Designing a minibinder against a bacterial PEP-CTERM protein

The target, a PEP-CTERM sorting domain-containing protein: MKTKMRFLRLALFAWLTLCLPAGSWAAITVYFSPQDPVVPVGETFTVDLLADMPTDTVLGWGLDVSFDPSVLSLVEPPAIGPLWTPAPFTMDGDGLAGLAFPLPITGNNILLATLKFEALDPGLSDLLAGATLGDLTEGFPLATGGFAQVNYTAGSVNAVPVPGALLLFGSGLAGLLGLRKRSRK

The starting binder, 68 residues long: DDDDDYYFLYMNFYDGKDKNGNDVVMLMAGFEKNGKYYMAELAKIKDDDDDAREELYDELEDIIDQID

A model of the two together, with the target as the first chain:
Amino acid sequence: MKTKMRFLRLALFAWLTLCLPAGSWAAITVYFSPQDPVVPVGETFTVDLLADMPTDTVLGWGLDVSFDPSVLSLVEPPAIGPLWTPAPFTMDGDGLAGLAFPLPITGNNILLATLKFEALDPGLSDLLAGATLGDLTEGFPLATGGFAQVNYTAGSVNAVPVPGALLLFGSGLAGLLGLRKRSRK
Amino acid sequence: DDDDDYYFLYMNFYDGKDKNGNDVVMLMAGFEKNGKYYMAELAKIKDDDDDAREELYDELEDIIDQID
Repeated sequence: MKTKMRFLRLALFAWLTLCLPAGSWAAITVYFSPQDPVVPVGETFTVDLLADMPTDTVLGWGLDVSFDPSVLSLVEPPAIGPLWTPAPFTMDGDGLAGLAFPLPITGNNILLATLKFEALDPGLSDLLAGATLGDLTEGFPLATGGFAQVNYTAGSVNAVPVPGALLLFGSGLAGLLGLRKRSRK
Repeated sequence: DDDDDYYFLYMNFYDGKDKNGNDVVMLMAGFEKNGKYYMAELAKIKDDDDDAREELYDELEDIIDQID
């Protein structure tokens, strides 16, 4: 009987710790696009959660996103980006994870998920992404082993009231010209 | 016969903790069997005796053997 034995060949790396100048290492950056939108109360809108992975190659990701629930509400579960296989078995019901299948993923401007919000009340809500240190269901596991170092760039949403005629007179000095309207598609 | 061969594209172990603070080891592996790609993620709490990685690998091989 022929025994099929597949041996894992482990490349053992000698870790050489060097004192490097600030800003000389590569990291994954997670960010929001648009980063700081202004939206009228009552409007639904989307924000993309993106990653830049210029040197790292990952097997997947799991993240938490926080926002002020008095200002914003998710109107549906996060839509996982098209490069990822959704990972419901690795989620605790929050739905914010993806697997790189069949092959590991690298690159810049990689869409992790799209979040669809409704602006509930006036206010400023931060958007924060993060991972619990040491939690194996969160972070970016590397194709080479271990977890990536990640820089999380915060976003924000400013939910504003729909102006009335009186409010327009009061804010007419701002002459804001509707410059806060981004795109109209 | 040769259609039952498989090979790993990657296989790595990851150390961490669960939500209760227990030490956990995870195995993530990608492999091809019979022209199809698979991904497996297995985890267990580390015991005192240091064989958690071997146990994860053995469990993975049992799973692979059951794939048609």

The site is made mostly of target loops. One stretch runs from Leu99, in a strand, through Phe101 and Pro102 to Pro104, and another from Gly134 through Leu136 and Pro141 to Phe147, with Leu59 and Asp92 also taking part. The binder faces them with three strands. All structures and binding effects described here are computed, not measured. Each mutant is built on the best design so far, the incumbent, and compared with it. Changes always refer to binder residues.

The first mutant is Lys17His+Tyr37Pro+Met39Lys+Asp50Ile. Lys17 makes a backbone hydrogen bond with target Gly134, Tyr37 rests on target Phe101 and Pro102, Met39 lies against target Leu59, Leu99 and Phe101, and Asp50 has no lasting contact. Predicted association is strongly disfavored relative to the starting design, which stays. No reliable pose emerges. A charged lysine among hydrophobic groups is a plausible cause, though the changes cannot be separated.

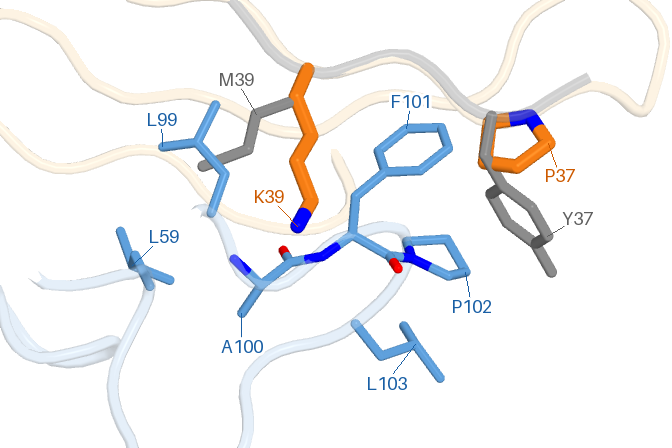
Met39Lys and Tyr37Pro, overlaid on the earlier pose near target Leu59, Leu99, Phe101 and Pro102, with old side chains gray, new ones orange and target residues blue. Each close-up shows one of several predicted models, with close polar atoms joined by dashes; the text counts only contacts that most of the models share.

Next comes Met28Ile+Glu41Ile+Asp68Asn. Met28, in the second strand, touches target Leu59 and Pro141. Glu41, in the third, only grazes target Phe89, Thr90 and Leu99, while Asp68 makes no stable contact. This binder is predicted to bind far better and becomes the incumbent. Ile28 keeps the methionine's partners, and Ile41 settles against Phe89 and Leu99. Replacing a carboxylate beside nonpolar groups probably helps, as may isoleucine's preference for strands, but neither change is tested alone.

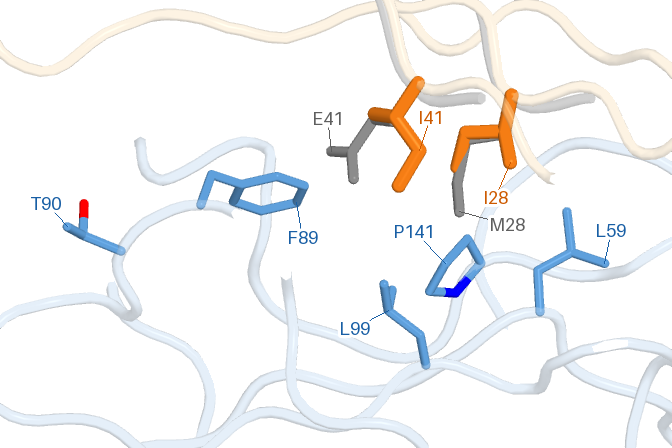
Met28Ile and Glu41Ile with target Leu59, Phe89, Leu99 and Pro141.

In Met11Ala+Asn12Lys+Lys17Ser+Ile28Val, Met11 has no regular partner, Asn12 hydrogen-bonds to the backbone of target Ala143 and touches Gly145, Lys17 now just brushes target residues 134 to 136, and Ile28 meets Leu59 and Pro141. The changes produce weaker predicted binding and are dropped. Lys12 lies along target residues 143 to 145 without the hydrogen bond, and the shorter Val28 no longer reaches Pro141. These losses apparently outweigh a backbone bond from Ser17 to Gly134 and a new contact between binder Tyr14 and target Leu59.

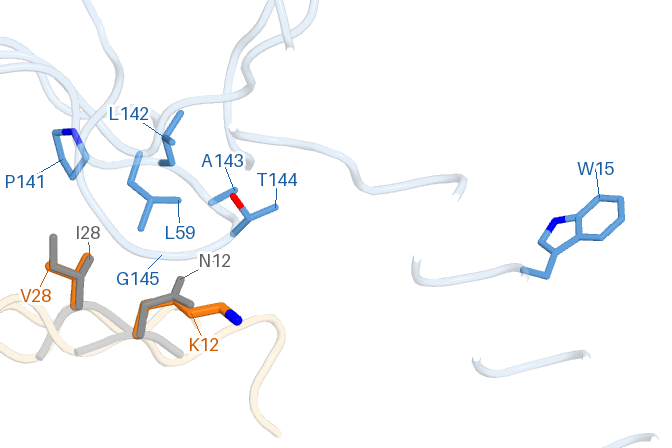
Asn12Lys and Ile28Val with target Leu59, Pro141, Ala143, Thr144 and Gly145.

Val24Ala+Tyr37Pro alters the valine touching target Leu136 and the tyrosine on target Phe101 and Pro102. With these in place, the binder plausibly binds better in the prediction, and both are carried forward. Ala24 hardly reaches Leu136, while Pro37 keeps both of the tyrosine's partners. A proline ring can stack well against an aromatic one, but the contacts do not explain the gain. Evidently Pro37 need not have been what upset the first mutant.

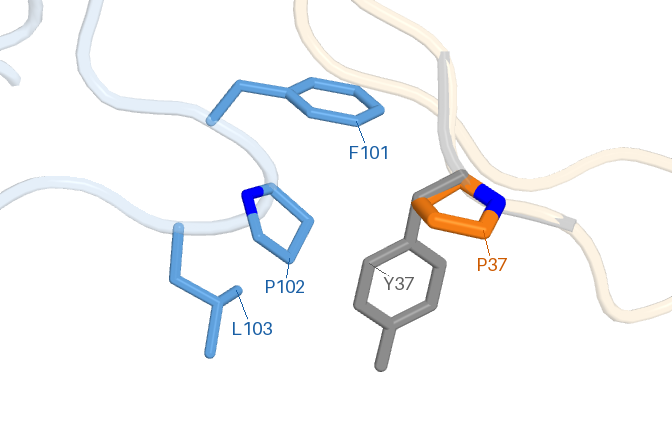
Tyr37Pro beside target Phe101, Pro102 and Leu103.

Lys17Leu+Ile41Ala replaces a lysine whose backbone now bonds to target Gly134 and Leu136, and an isoleucine resting on target Leu99. The pair weakens the modelled interaction, so the incumbent stands. Leu17 preserves the backbone bonds, but Ala41 loses touch with the target and the pose shifts. Lost hydrophobic bulk at position 41 is the likelier cause.

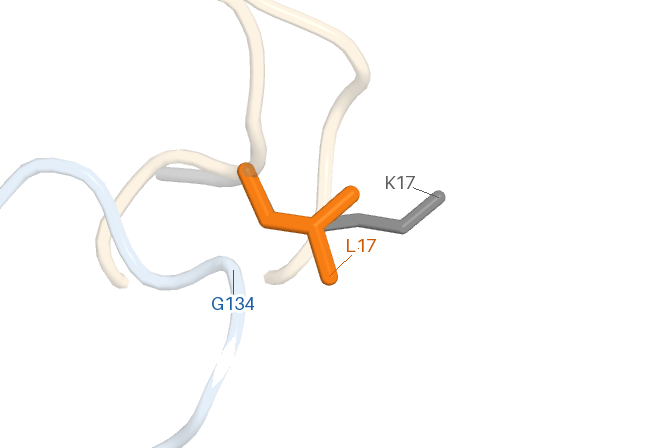
Lys17Leu beside target Gly134.

Tyr10Asp+Tyr14Arg+Asp15Glu+Lys17Gln falls entirely in the first strand. Tyr10 covers target Leu59 and Pro104. Tyr14 lies against target Pro141, Gly145, Gly146 and Phe147 and hydrogen-bonds to the Leu142 backbone. Asp15 skims target Leu136 and Phe147, and Lys17 makes its backbone bonds. The prediction is severely impaired binding, and the mutant is discarded. No dependable pose is found, probably because charged groups replace aromatic rings on largely nonpolar surfaces.

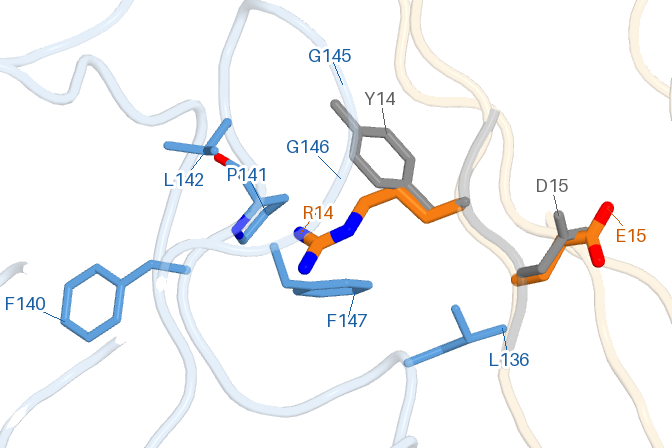
Tyr14Arg and Asp15Glu, overlaid on the earlier pose near target Leu136, Pro141, Leu142 and Phe147.

Tyr7Glu+Tyr14Phe+Ile41Gln+Arg53Glu combines changes to Tyr14, with its bond to target Leu142, and Ile41, on target Leu99, with two at positions lacking steady contacts. Computed association is heavily disfavored, and nothing is kept. Phe14 retains the ring contacts and adds Leu59 but, having no hydroxyl, loses the hydrogen bond. Gln41 trades Leu99 for Phe89, and the pose moves. Either loss could account for the result.

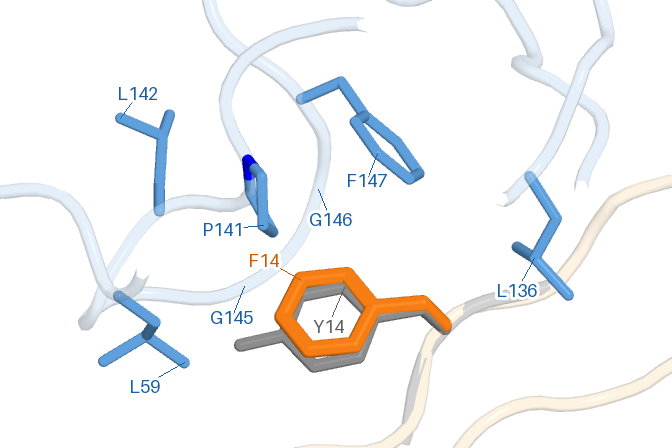
Tyr14Phe, with the old binder overlaid on the new pose, near target Leu59, Pro141, Leu142 and Phe147.

In Met26Leu+Tyr38Phe+Met39Ile+Ile41Trp, Met26 starts on target Leu136, Tyr38 at the fringe of target Phe101, Met39 among Leu59, Leu99 and Phe101, and Ile41 on Leu99. The binder is predicted to bind far worse and is set aside. Its placement is uncertain. Since every new side chain is hydrophobic, shape may be the problem: tryptophan is bulky, and branched residues cannot adapt as methionine does.

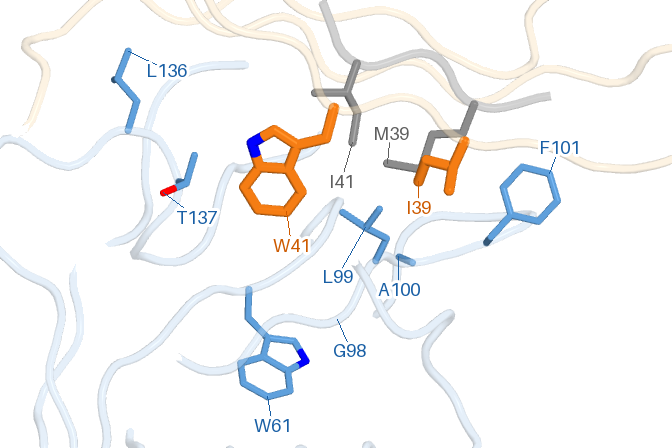
Ile41Trp and Met39Ile with target Trp61, Leu99, Ala100 and Phe101.

Asn12His+Met26Trp changes the residue bonded to the backbone of target Ala143 and the methionine on target Leu136. The result is much weaker predicted binding, and the incumbent remains. Yet His12 keeps the hydrogen bond and lies along residues 143 to 145, while Trp26 touches both Leu136 and Thr137. The contacts offer no explanation, and show that touching more of the target need not help.

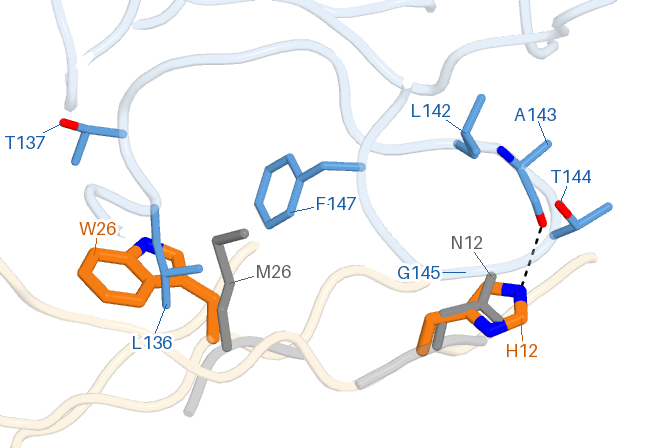
Asn12His and Met26Trp with target Leu136, Thr137, Ala143, Thr144 and Gly145.

Lys17His+Met39Lys+Ala40Val+Glu59Ala revisits the backbone-bonded Lys17 and the Met39 lying among target Leu59, Leu99 and Phe101. Binder Ala40 and Glu59 have no consistent contacts. In the model this mutant plausibly binds worse, and it is not retained. His17 adds hydrogen bonds to the backbone of target Leu133 and Asp135, and binder Lys19 gains a salt bridge with target Glu138. Lys39 bonds to the backbone of target Leu59 and Ala100, but keeps only Phe101 as a packing partner. The new polar contacts may not repay the cost of stripping water from a charge and losing the methionine's fit.

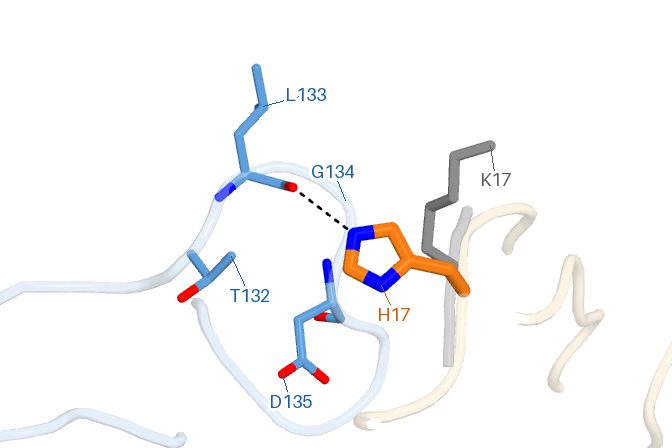
Lys17His with target Thr132, Leu133, Gly134 and Asp135.

Tyr10Met+Gly16Leu+Ile28Leu alters the ring on target Leu59 and Pro104, a glycine just reaching target Gly134 and Leu136, and the isoleucine on Leu59 and Pro141. The combination greatly weakens the predicted interaction and is rejected. No convincing pose results. Two of Leu59's partners change shape at once, and a leucine at position 16 may crowd the neighboring target loop.

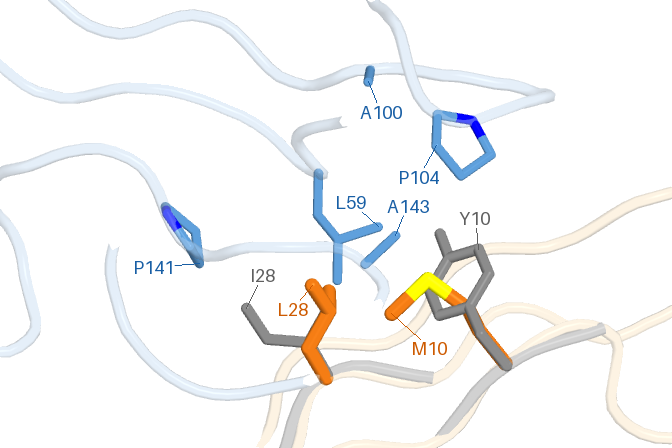
Tyr10Met and Ile28Leu, overlaid on the earlier pose near target Leu59, Pro104 and Pro141.

Tyr14Ile+Asp15Leu+Lys17Ile+Met26Phe replaces the tyrosine in the target's 141 to 147 loop and three residues that meet target Leu136, lightly in the case of Asp15. Modelled binding is badly impaired, so the incumbent holds. The complex cannot be placed with confidence. Isoleucine offers neither the ring nor the hydroxyl of Tyr14, a likely contributor.

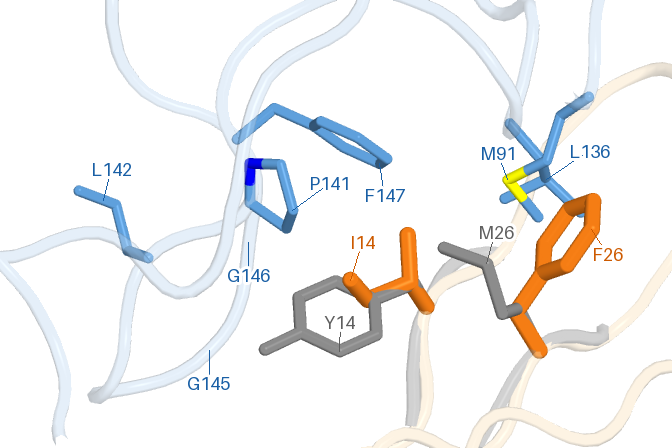
Tyr14Ile and Met26Phe, overlaid on the earlier pose near target Leu136, Pro141, Leu142 and Phe147.

In Asn12Asp+Lys17Tyr+Pro37Lys, the old residues bond to target Ala143, pair with the backbone of target Gly134 and Leu136, and rest on target Phe101 and Pro102, respectively. Predicted association is sharply disfavored, and these changes are dropped. Again there is no trustworthy pose. Aspartate cannot donate a side-chain hydrogen bond as asparagine can, and Lys37 would bring charge to a nonpolar patch, so either may be responsible.

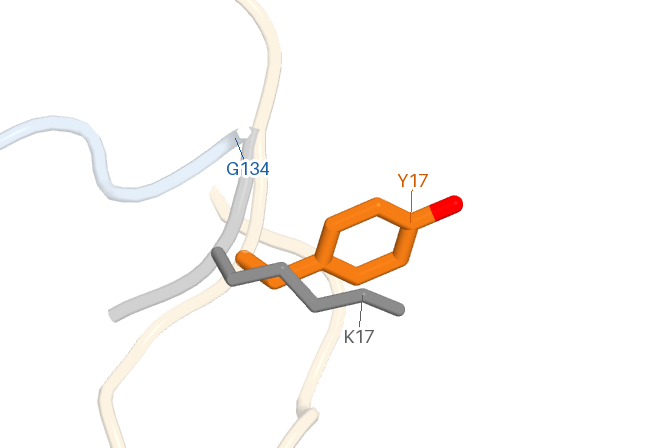
Lys17Tyr, overlaid on the earlier pose beside target Gly134.

Tyr6Asp+Tyr7Glu+Asp23Glu+Ala43Met changes two loop tyrosines and residues in the second and third strands, none in steady contact with the target. The binder is predicted to bind better and becomes the incumbent. Met43 now reaches target Leu136, while the other three still make no lasting contact. The added hydrophobic packing is the most visible explanation, although indirect effects of the acidic residues cannot be excluded.

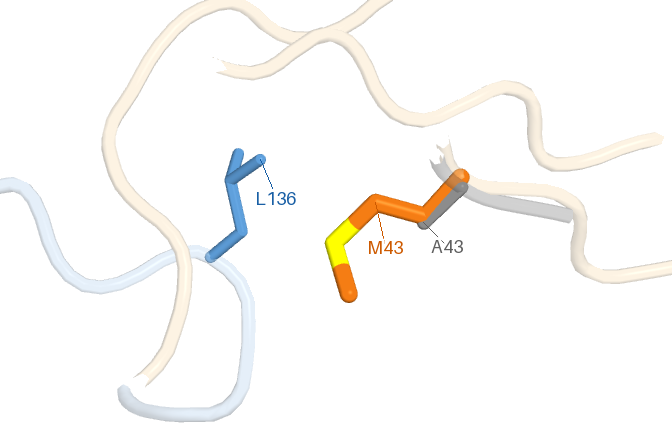
Ala43Met beside target Leu136.

Lys17Thr+Arg53Pro replaces the lysine bonded to target Gly134 and Leu136 and a helix arginine with no regular target partner. Predicted binding is essentially unaltered, and the incumbent stays. Thr17 makes the same backbone bonds, which suggests that the main chain does the work here. Pro53 remains out of contact.

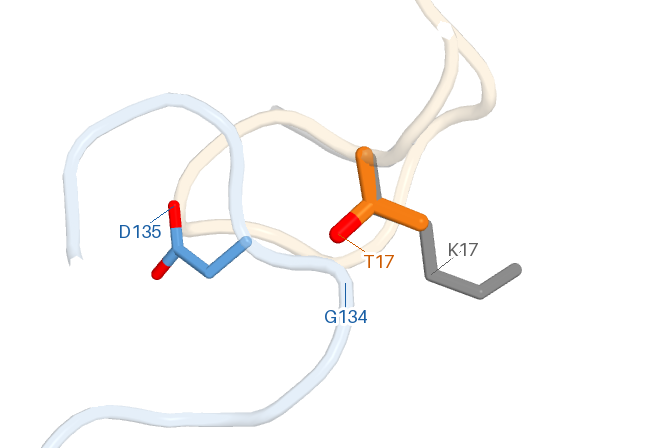
Lys17Thr with target Gly134 and Asp135.

The best design overall, predicted to bind far better than the start and with a confidently modelled interface, carries Tyr6Asp+Tyr7Glu+Asp23Glu+Val24Ala+Met28Ile+Tyr37Pro+Glu41Ile+Ala43Met+Asp68Asn.

Its sequence is: DDDDDDEFLYMNFYDGKDKNGNEAVMLIAGFEKNGKPYMAILMKIKDDDDDAREELYDELEDIIDQIN

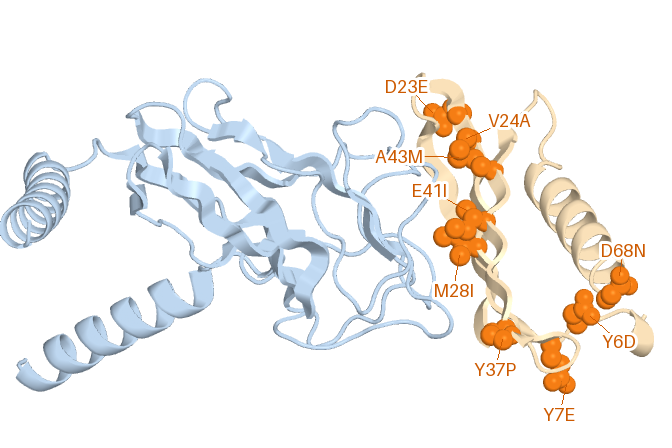
The final complex, with the target pale blue, the binder pale orange and side chains that differ from the start as orange spheres.

The predictions favor a binder that covers this target's nonpolar patches with well-fitted side chains and hydrogen-bonds to its loop backbone. In the first strand, that means Tyr10 on target Leu59 and Pro104, the Asn12 amide at Ala143, and Tyr14 with both ring and hydroxyl in the 141 to 147 loop. Position 17 pairs with Gly134 and Leu136 through its backbone and accepts lysine or threonine, while binder Lys19 forms a salt bridge with target Asp92.

The other strands do best with moderately sized hydrophobic residues: Ile28 on target Leu59 and Pro141, Pro37 on Phe101 and Pro102, Met39 among Leu59, Leu99 and Phe101, Ile41 on Leu99, and Met26 and Met43 on Leu136. Because every mutant combines changes, these assignments remain inferences. The predictions argue against charge at positions 10, 14, 37 and 39, small or polar residues at 41, bulky aromatics at 26 or 41, and giving up the hydrogen bonds of Asn12 and Tyr14.